# A minibinder for a LuxR family regulator

Our target is a LuxR family transcriptional regulator from a candidate division NC10 bacterium, and the sequence may be just one domain of it.

Target sequence: MATRIFLVDDHPIVRQALRRLLEQNGLDVVGEARDAAEALRRAGELCPDVVVLDVARPVARCLSAAREIVRSVPLKGMILVAFEDYLVAEAFRAGARGYVLKARVAEDLPTAIQEVAGGEIYLSPGIPSAVVELRPTAANGGSPTP

Starting design, a 78-residue minibinder: SDEGLTPEEKAERKEKKAELRKLMKKMVKLNALLNGDEKELEESEEENEELIEEAEEEIDEKDEEYLIPLAQYILSQQ

The two are predicted to dock like this:
Amino acid sequence: MATRIFLVDDHPIVRQALRRLLEQNGLDVVGEARDAAEALRRAGELCPDVVVLDVARPVARCLSAAREIVRSVPLKGMILVAFEDYLVAEAFRAGARGYVLKARVAEDLPTAIQEVAGGEIYLSPGIPSAVVELRPTAANGGSPTP
Amino acid sequence: SDEGLTPEEKAERKEKKAELRKLMKKMVKLNALLNGDEKELEESEEENEELIEEAEEEIDEKDEEYLIPLAQYILSQQ
Repeated sequence: MATRIFLVDDHPIVRQALRRLLEQNGLDVVGEARDAAEALRRAGELCPDVVVLDVARPVARCLSAAREIVRSVPLKGMILVAFEDYLVAEAFRAGARGYVLKARVAEDLPTAIQEVAGGEIYLSPGIPSAVVELRPTAANGGSPTP
Repeated sequence: SDEGLTPEEKAERKEKKAELRKLMKKMVKLNALLNGDEKELEESEEENEELIEEAEEEIDEKDEEYLIPLAQYILSQQ
């Protein structure tokens, strides 16, 4: 069965382009939304494997809705697509498993989807992995309290 | 925004916008063919023009630089 994708982007023409890109790569776009709030309502009904979310302004509202989607929809992962890399840490704190730069979307997005659906983390080339470094067993870290 | 651009930069921006429009027309037509039946193709010509006009009003310079190569890639695969 093909990986099931839900696309979120405010521009219909961009969503058409992304759908074609993904379908050409054997991925199944099962739904679309204009913003993350609409996606929160609709994605649960479609049970996608991966949500691809274009980061839209205002960024804080977009990340808040992304966090809610990750909490409430049983995804294999969420991928954010953005022009710049300064939001990567915030995206992963919101629960993203992948971050793809828009300048590389044709090259990177199909691979990013397959990696994230397989349980991996994906970052476009050029983004330092240290930006999203997570403690592998953070629950066992044992922080002292005063 | 065109403000503060040299005449050469304005001409280049105008050429990029014209190129983007041509690519958008090809891409939306391809999408209609791949998703539609005869009824959708006929109806989609007017709807596609509205989509393109809306996009031209809302898409800024960064989006143009992103969408042009994406559309070129998609069309090259057909």

The site centers on a target helix carrying Pro12, Ile13, Val14, Gln16, Ala17, Leu18, Arg20, Leu21 and Gln24. Beside it lie the helical Val105 and Ala106, and loops supply His11, Phe83, Glu84 and Lys102. Nothing here is measured in a lab: the structures and the outcomes are all computed.

Each variant makes its substitutions in the best binder so far, which we'll call the working design.

## The three binder helices

Against the starting design, M27I/N31Y/Q78Y likely loses on binding, by a wide margin. In binder helix 1, Met27 originally rests on the target's Ile13 and Ala17, and Asn31 on its Gln16, while Gln78 only grazes the target's Gln24. The variant has no reliable modelled pose, so we cannot tell which substitution is responsible.

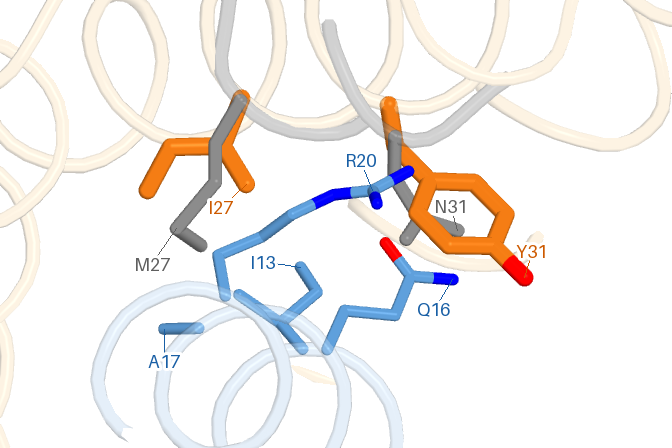
N31Y and M27I near the target's Ile13, Gln16, Ala17 and Arg20, with old side chains in gray, new ones in orange and target residues in blue. Dashes in these pictures mark polar contacts in a single prediction; the discussion ignores those that don't recur across predictions.

The predicted affinity of E54M/A55G/L70H comes out far behind. The binder gives up Glu54, which pairs with the target's Arg34, and Leu70, which lies against the target's Ala17, Leu18 and Val105. A polar histidine may suit that greasy patch poorly, and glycine may loosen helix 2, but no dependable complex emerges to check either idea.

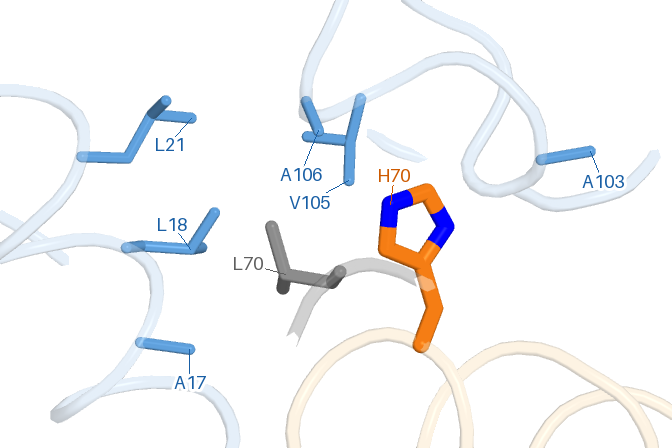
L70H beside the target's Ala17, Leu18, Leu21, Val105 and Ala106.

With Y66N/Q77K in place, the binder is expected to bind much more loosely. In helix 3, its Tyr66 fills a pocket lined by the target's Val14, Phe83, Lys102 and Val105, and its Gln77 meets the target's Gln24. The new pose is uncertain, though a small, polar asparagine would plausibly leave that pocket underfilled.

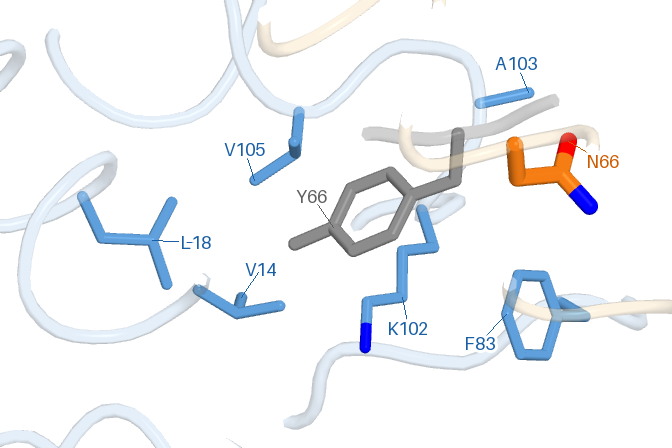
Y66N among the target's Val14, Phe83, Lys102 and Val105.

## Helix 3 and the loop before it

A71L, in binder helix 3, is predicted to favor binding. Ala71 makes no lasting contact, whereas leucine just reaches the target's Ala17, and the binder's Leu70 picks up the target's Ala106. These small additions may mean that the helix sits more snugly. We carry A71L into the working design.

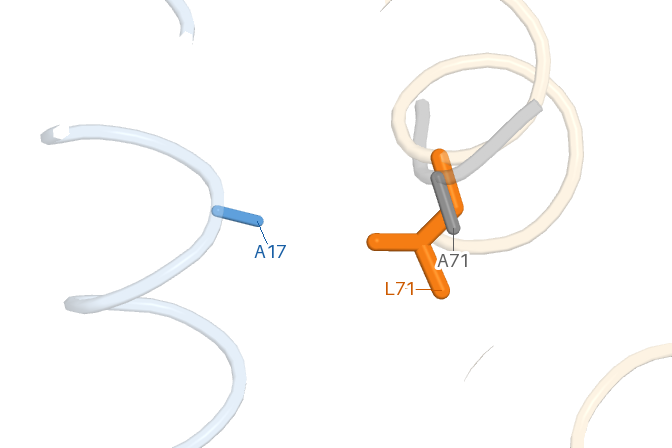
A71L next to the target's Ala17.

E58D/L70F/L71V is a large predicted loss for binding. It shortens the binder's Glu58, which hydrogen-bonds to the target's His11, and trims the new Leu71. It also puts a rigid ring where the binder's Leu70 fits against the target's Val105 and Ala106. Crowding is possible, but without a trustworthy pose the cause stays open.

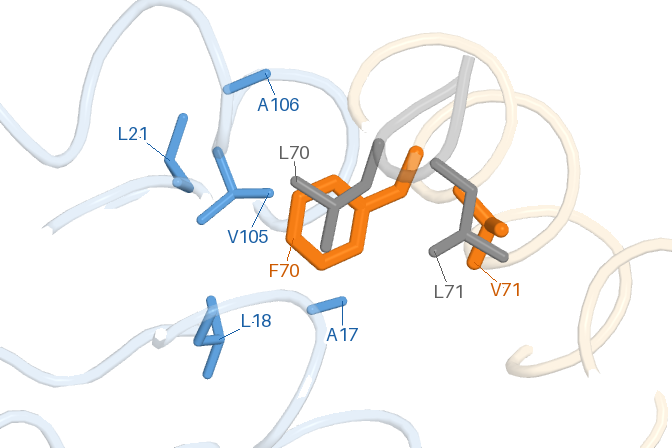
L70F and L71V facing the target's Ala17, Leu18, Leu21, Val105 and Ala106.

Now, when it comes to I59M/Y66F, predicted binding gets better. In the binder's loop, Ile59 only brushes the target's Ile13, while the more flexible methionine settles against the target's His11. The binder's Phe66 keeps the same pocket partners as tyrosine, so the hydroxyl seems dispensable. Either change could supply the gain, and both join the working design.

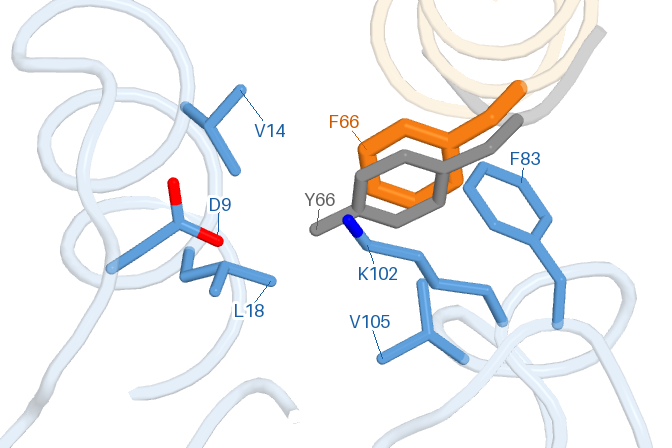
Y66F with the target's Val14, Leu18, Phe83, Lys102 and Val105.

Against the working design, D63V/I74H/Q77H likely loses heavily on binding. The binder's Ile74 covers the target's Ala17, Arg20 and Leu21, and both it and Gln77 meet the target's Gln24. The binder's Asp63 sits loosely near the target's Lys102. Losing a hydrophobic side chain or a well-placed charge could hurt, but the variant's pose is too uncertain to say.

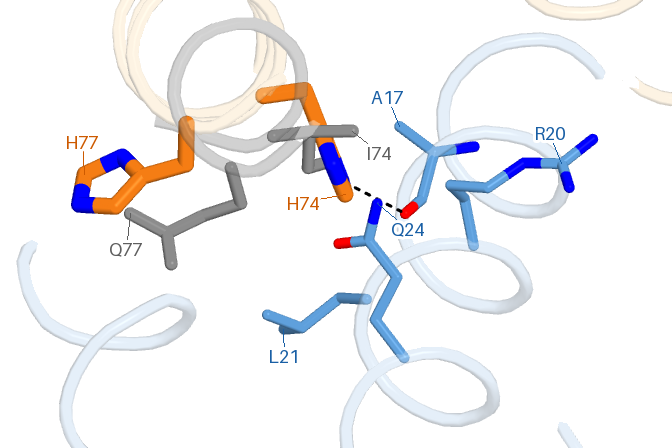
I74H and Q77H near the target's Ala17, Arg20, Leu21 and Gln24.

## The target's Arg20 and the pocket by its Phe83

The computed affinity of L34E/L51Q/I74L comes out behind. The binder's Glu34 turns packing against the target's Arg20 into a salt bridge. Its Gln51 still touches the target's Pro12, but trades Ile13 for a hydrogen bond to Gln16. The backbone hydrogen bond from binder position 74 to the target's Gln24 disappears, and the binder's Leu70 and Tyr73 both leave the target's Ala106. The new polar contacts apparently fail to repay these losses.

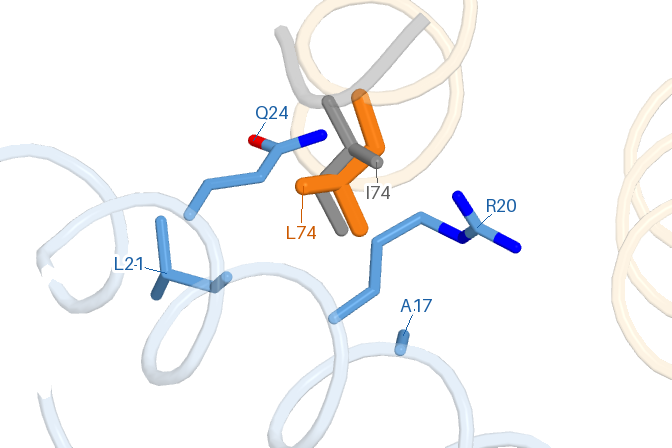
I74L against the target's Ala17, Arg20, Leu21 and Gln24.

With L34Q alone, the binder is predicted to bind about as before. Glutamine hydrogen-bonds to the target's Arg20 where leucine leaned on it, and the binder's Leu30 takes up packing there. Arginine offers both a hydrocarbon stem and a charged tip, which may be why either residue serves. We keep leucine.

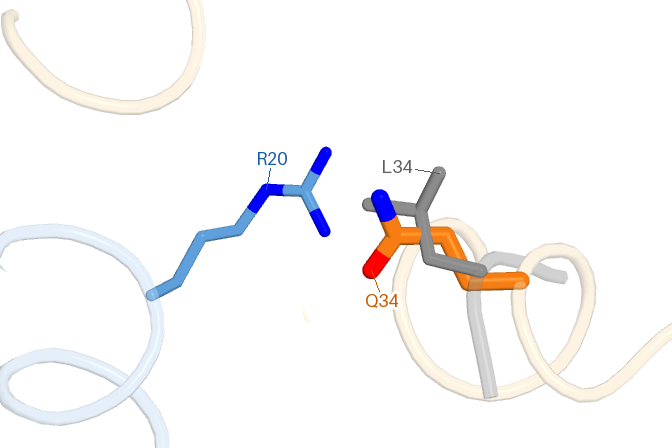
L34Q beside the target's Arg20.

F66L, at the heart of the binding region, is predicted to strongly disfavor binding. The binder's Phe66 spans the target's Val14, Phe83, Lys102 and Val105. Leucine keeps only Phe83 and adds Ala103, and contacts gained elsewhere, including a salt bridge from the binder's Asp60 to the target's Arg57, do not rescue it. This single substitution suggests that the pocket needs reach and shape as well as hydrophobicity.

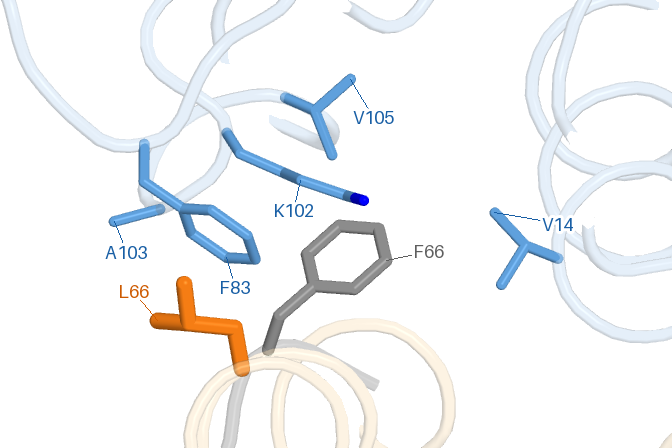
F66L among the target's Val14, Phe83, Lys102, Ala103 and Val105.

V28Y/L34Q/F66W is roughly binding-neutral in the prediction. The binder's Trp66 retains the pocket contacts and hydrogen-bonds to the backbone of the target's Lys102. Its Tyr28 presses on the target's Ile13 and Gln16, which valine only skims, and bonds to the Ile13 backbone. The binder's Gln34 again bonds to the target's Arg20, but its Leu70 loses the target's Ala106. A larger ring evidently fits, yet the extra hydrogen bonds bring no net gain, so the working design stands.

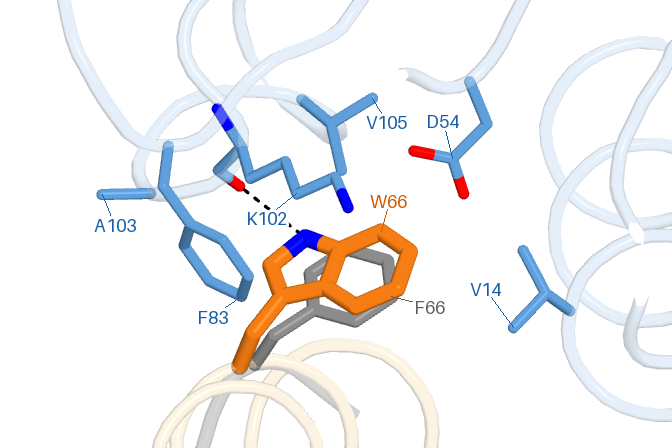
F66W with the target's Val14, Phe83, Lys102, Ala103 and Val105.

## The target's His11 and the face of binder helix 1

Now, with A11E/E58S/P69D, modelled binding gets better. The binder's Glu58 by this point scarcely touches the target's His11, and serine restores a hydrogen bond there. Binder positions 11 and 69 make no steady target contact before or after, although removing a proline may regularize helix 3. The binder's Leu70 also shifts from the target's Val105 to Leu18. We cannot divide the credit, and all three substitutions go forward.

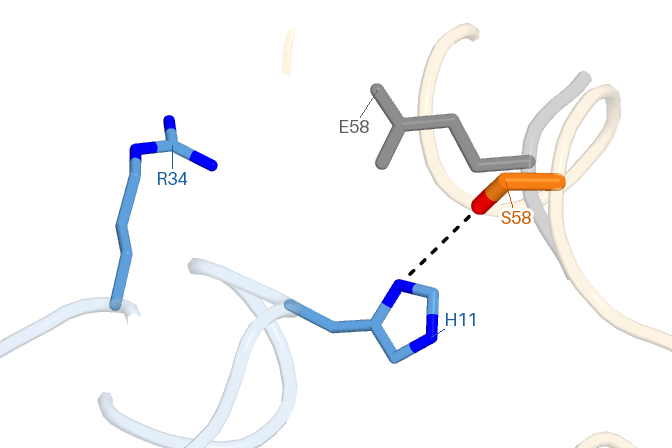
E58S near the target's His11 and Arg34.

Against the working design, K17R/M27F/V28F likely wins on binding. The binder's Met27 now reaches the target's Ala17 and Arg20, and phenylalanine extends that coverage to Ile13 and Gln16. The binder's Phe28 rests on the target's Ile13 more fully than valine does, and its Asn35 gains a hydrogen bond to the target's Arg20. Binder position 17 stays off the interface. Broad rings covering this helix face are a plausible explanation, and we adopt all three substitutions.

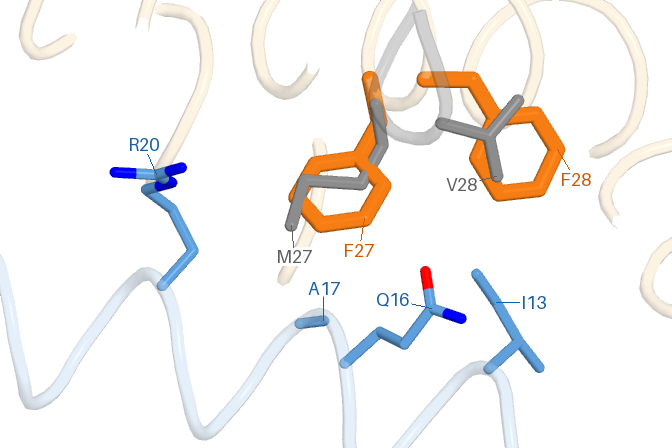
M27F and V28F over the target's Ile13, Gln16, Ala17 and Arg20.

The predicted affinity of F28K/N31D/F66M comes out about even. Binder position 28 exchanges packing on the target's Ile13 for a hydrogen bond to Gln16, and binder position 31 turns its hydrogen bond with the target's Arg20 into a salt bridge. The binder's Met66 keeps the pocket partners of phenylalanine. Its long, unbranched chain seems to reach where leucine cannot, so a ring may not be essential. The working design is unchanged.

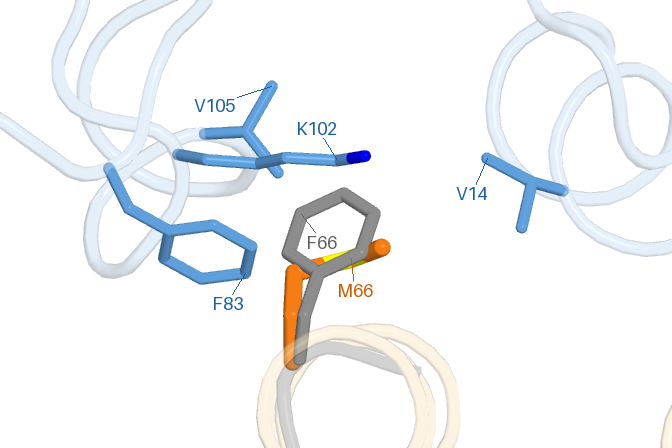
F66M among the target's Val14, Phe83, Lys102 and Val105.

With M24R/F27L/L34I in place, the binder is expected to bind far more loosely. Its Arg24 stays on the target's Ile13, like methionine, and adds a hydrogen bond to Gln16. But of the target residues under the binder's Phe27, leucine holds only Arg20, and the binder's Ile34 hardly reaches that arginine. The binder's Phe28 loses the target's Ile13, and its Asn31 and Asn35 lose their bonds to the target's Arg20. Much of helix 1 appears to let go.

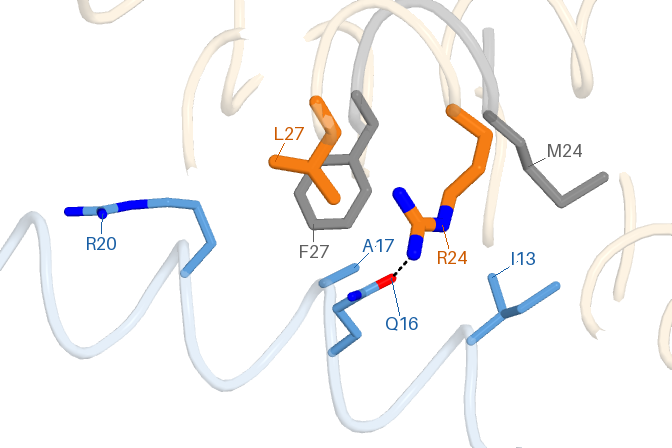
F27L and M24R facing the target's Ile13, Gln16, Ala17 and Arg20.

## Around the target's Ala17

N35D/L67F has an essentially neutral influence on predicted binding. The binder's Asp35 replaces a hydrogen bond to the target's Arg20 with a salt bridge. Its Phe67 spreads from the target's Ile13, where leucine sits, onto Val14 and Ala17, but its Phe27 loses that same Ile13. The two rings may compete for one surface, and we keep neither substitution.

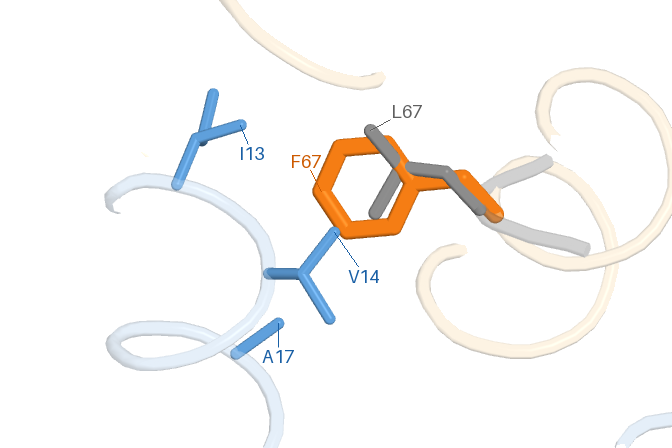
L67F against the target's Ile13, Val14 and Ala17.

E15K/L51E/L70W is a large computed loss for binding. Binder position 15 remains away from the target, while its Glu51 stays on the target's Pro12 and adds a hydrogen bond to Gln16. Compared with leucine, the binder's Trp70 keeps the target's Ala17 and Leu18, gains Leu21 and Val105, and drops Ala106. Meanwhile the binder's Tyr73 and Ile74 both lose the target's Leu21. The bulky ring may displace its neighbors, though the charge at position 51 could also contribute.

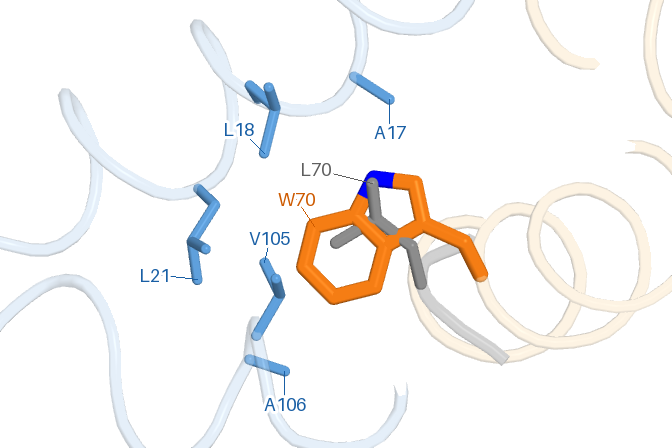
L70W among the target's Ala17, Leu18, Leu21, Val105 and Ala106.

## The whole interface

The best design overall carries A11E/K17R/M27F/V28F/E58S/I59M/Y66F/P69D/A71L. It is predicted to bind far better than the starting design, with a confidently modelled interface.

Final sequence: SDEGLTPEEKEERKEKRAELRKLMKKFFKLNALLNGDEKELEESEEENEELIEEAEESMDEKDEEFLIDLLQYILSQQ

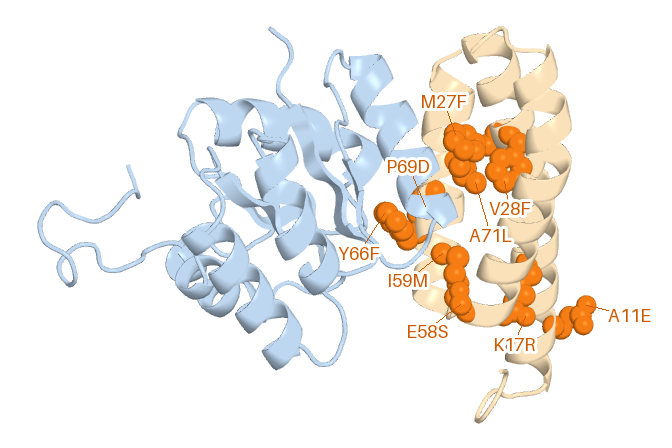
The final complex, with the target in pale blue, the binder in pale orange and side chains that differ from the start as orange spheres.

So what does this target want? The predictions favor a hydrophobic face on binder helix 3. Position 66 needs a side chain that spans the pocket from the target's Val14 to its Phe83 and Val105. Phenylalanine serves, tyrosine, tryptophan and methionine also reach, and leucine falls short. The binder's Leu70, Tyr73 and Ile74 cover the target's Ala17, Leu18, Leu21 and Ala106, with Leu71 helping at the edge. Histidine, phenylalanine and tryptophan at binder position 70 each appear in much weaker predicted binders, though always alongside other substitutions.

On binder helix 1, the predictions favor a broad ring at position 27, backed by Met24 and Phe28 on the target's Ile13. Around the rim, the binder's Asn31 and Asn35 hydrogen-bond to the target's Arg20, and position 34 accepts leucine or glutamine. The binder's Leu51 covers the target's Pro12, its Ser58 and Met59 meet His11, and its Lys62 and Asp63 pair with the target's Glu84 and Lys102.

Variants that add salt bridges to the target's Arg20 or hydrogen bonds to its Gln16 show no net predicted gain. The predictions therefore argue against giving up packing for those bonds, underfilling the pocket at binder position 66, or adding bulk where neighboring side chains already fit.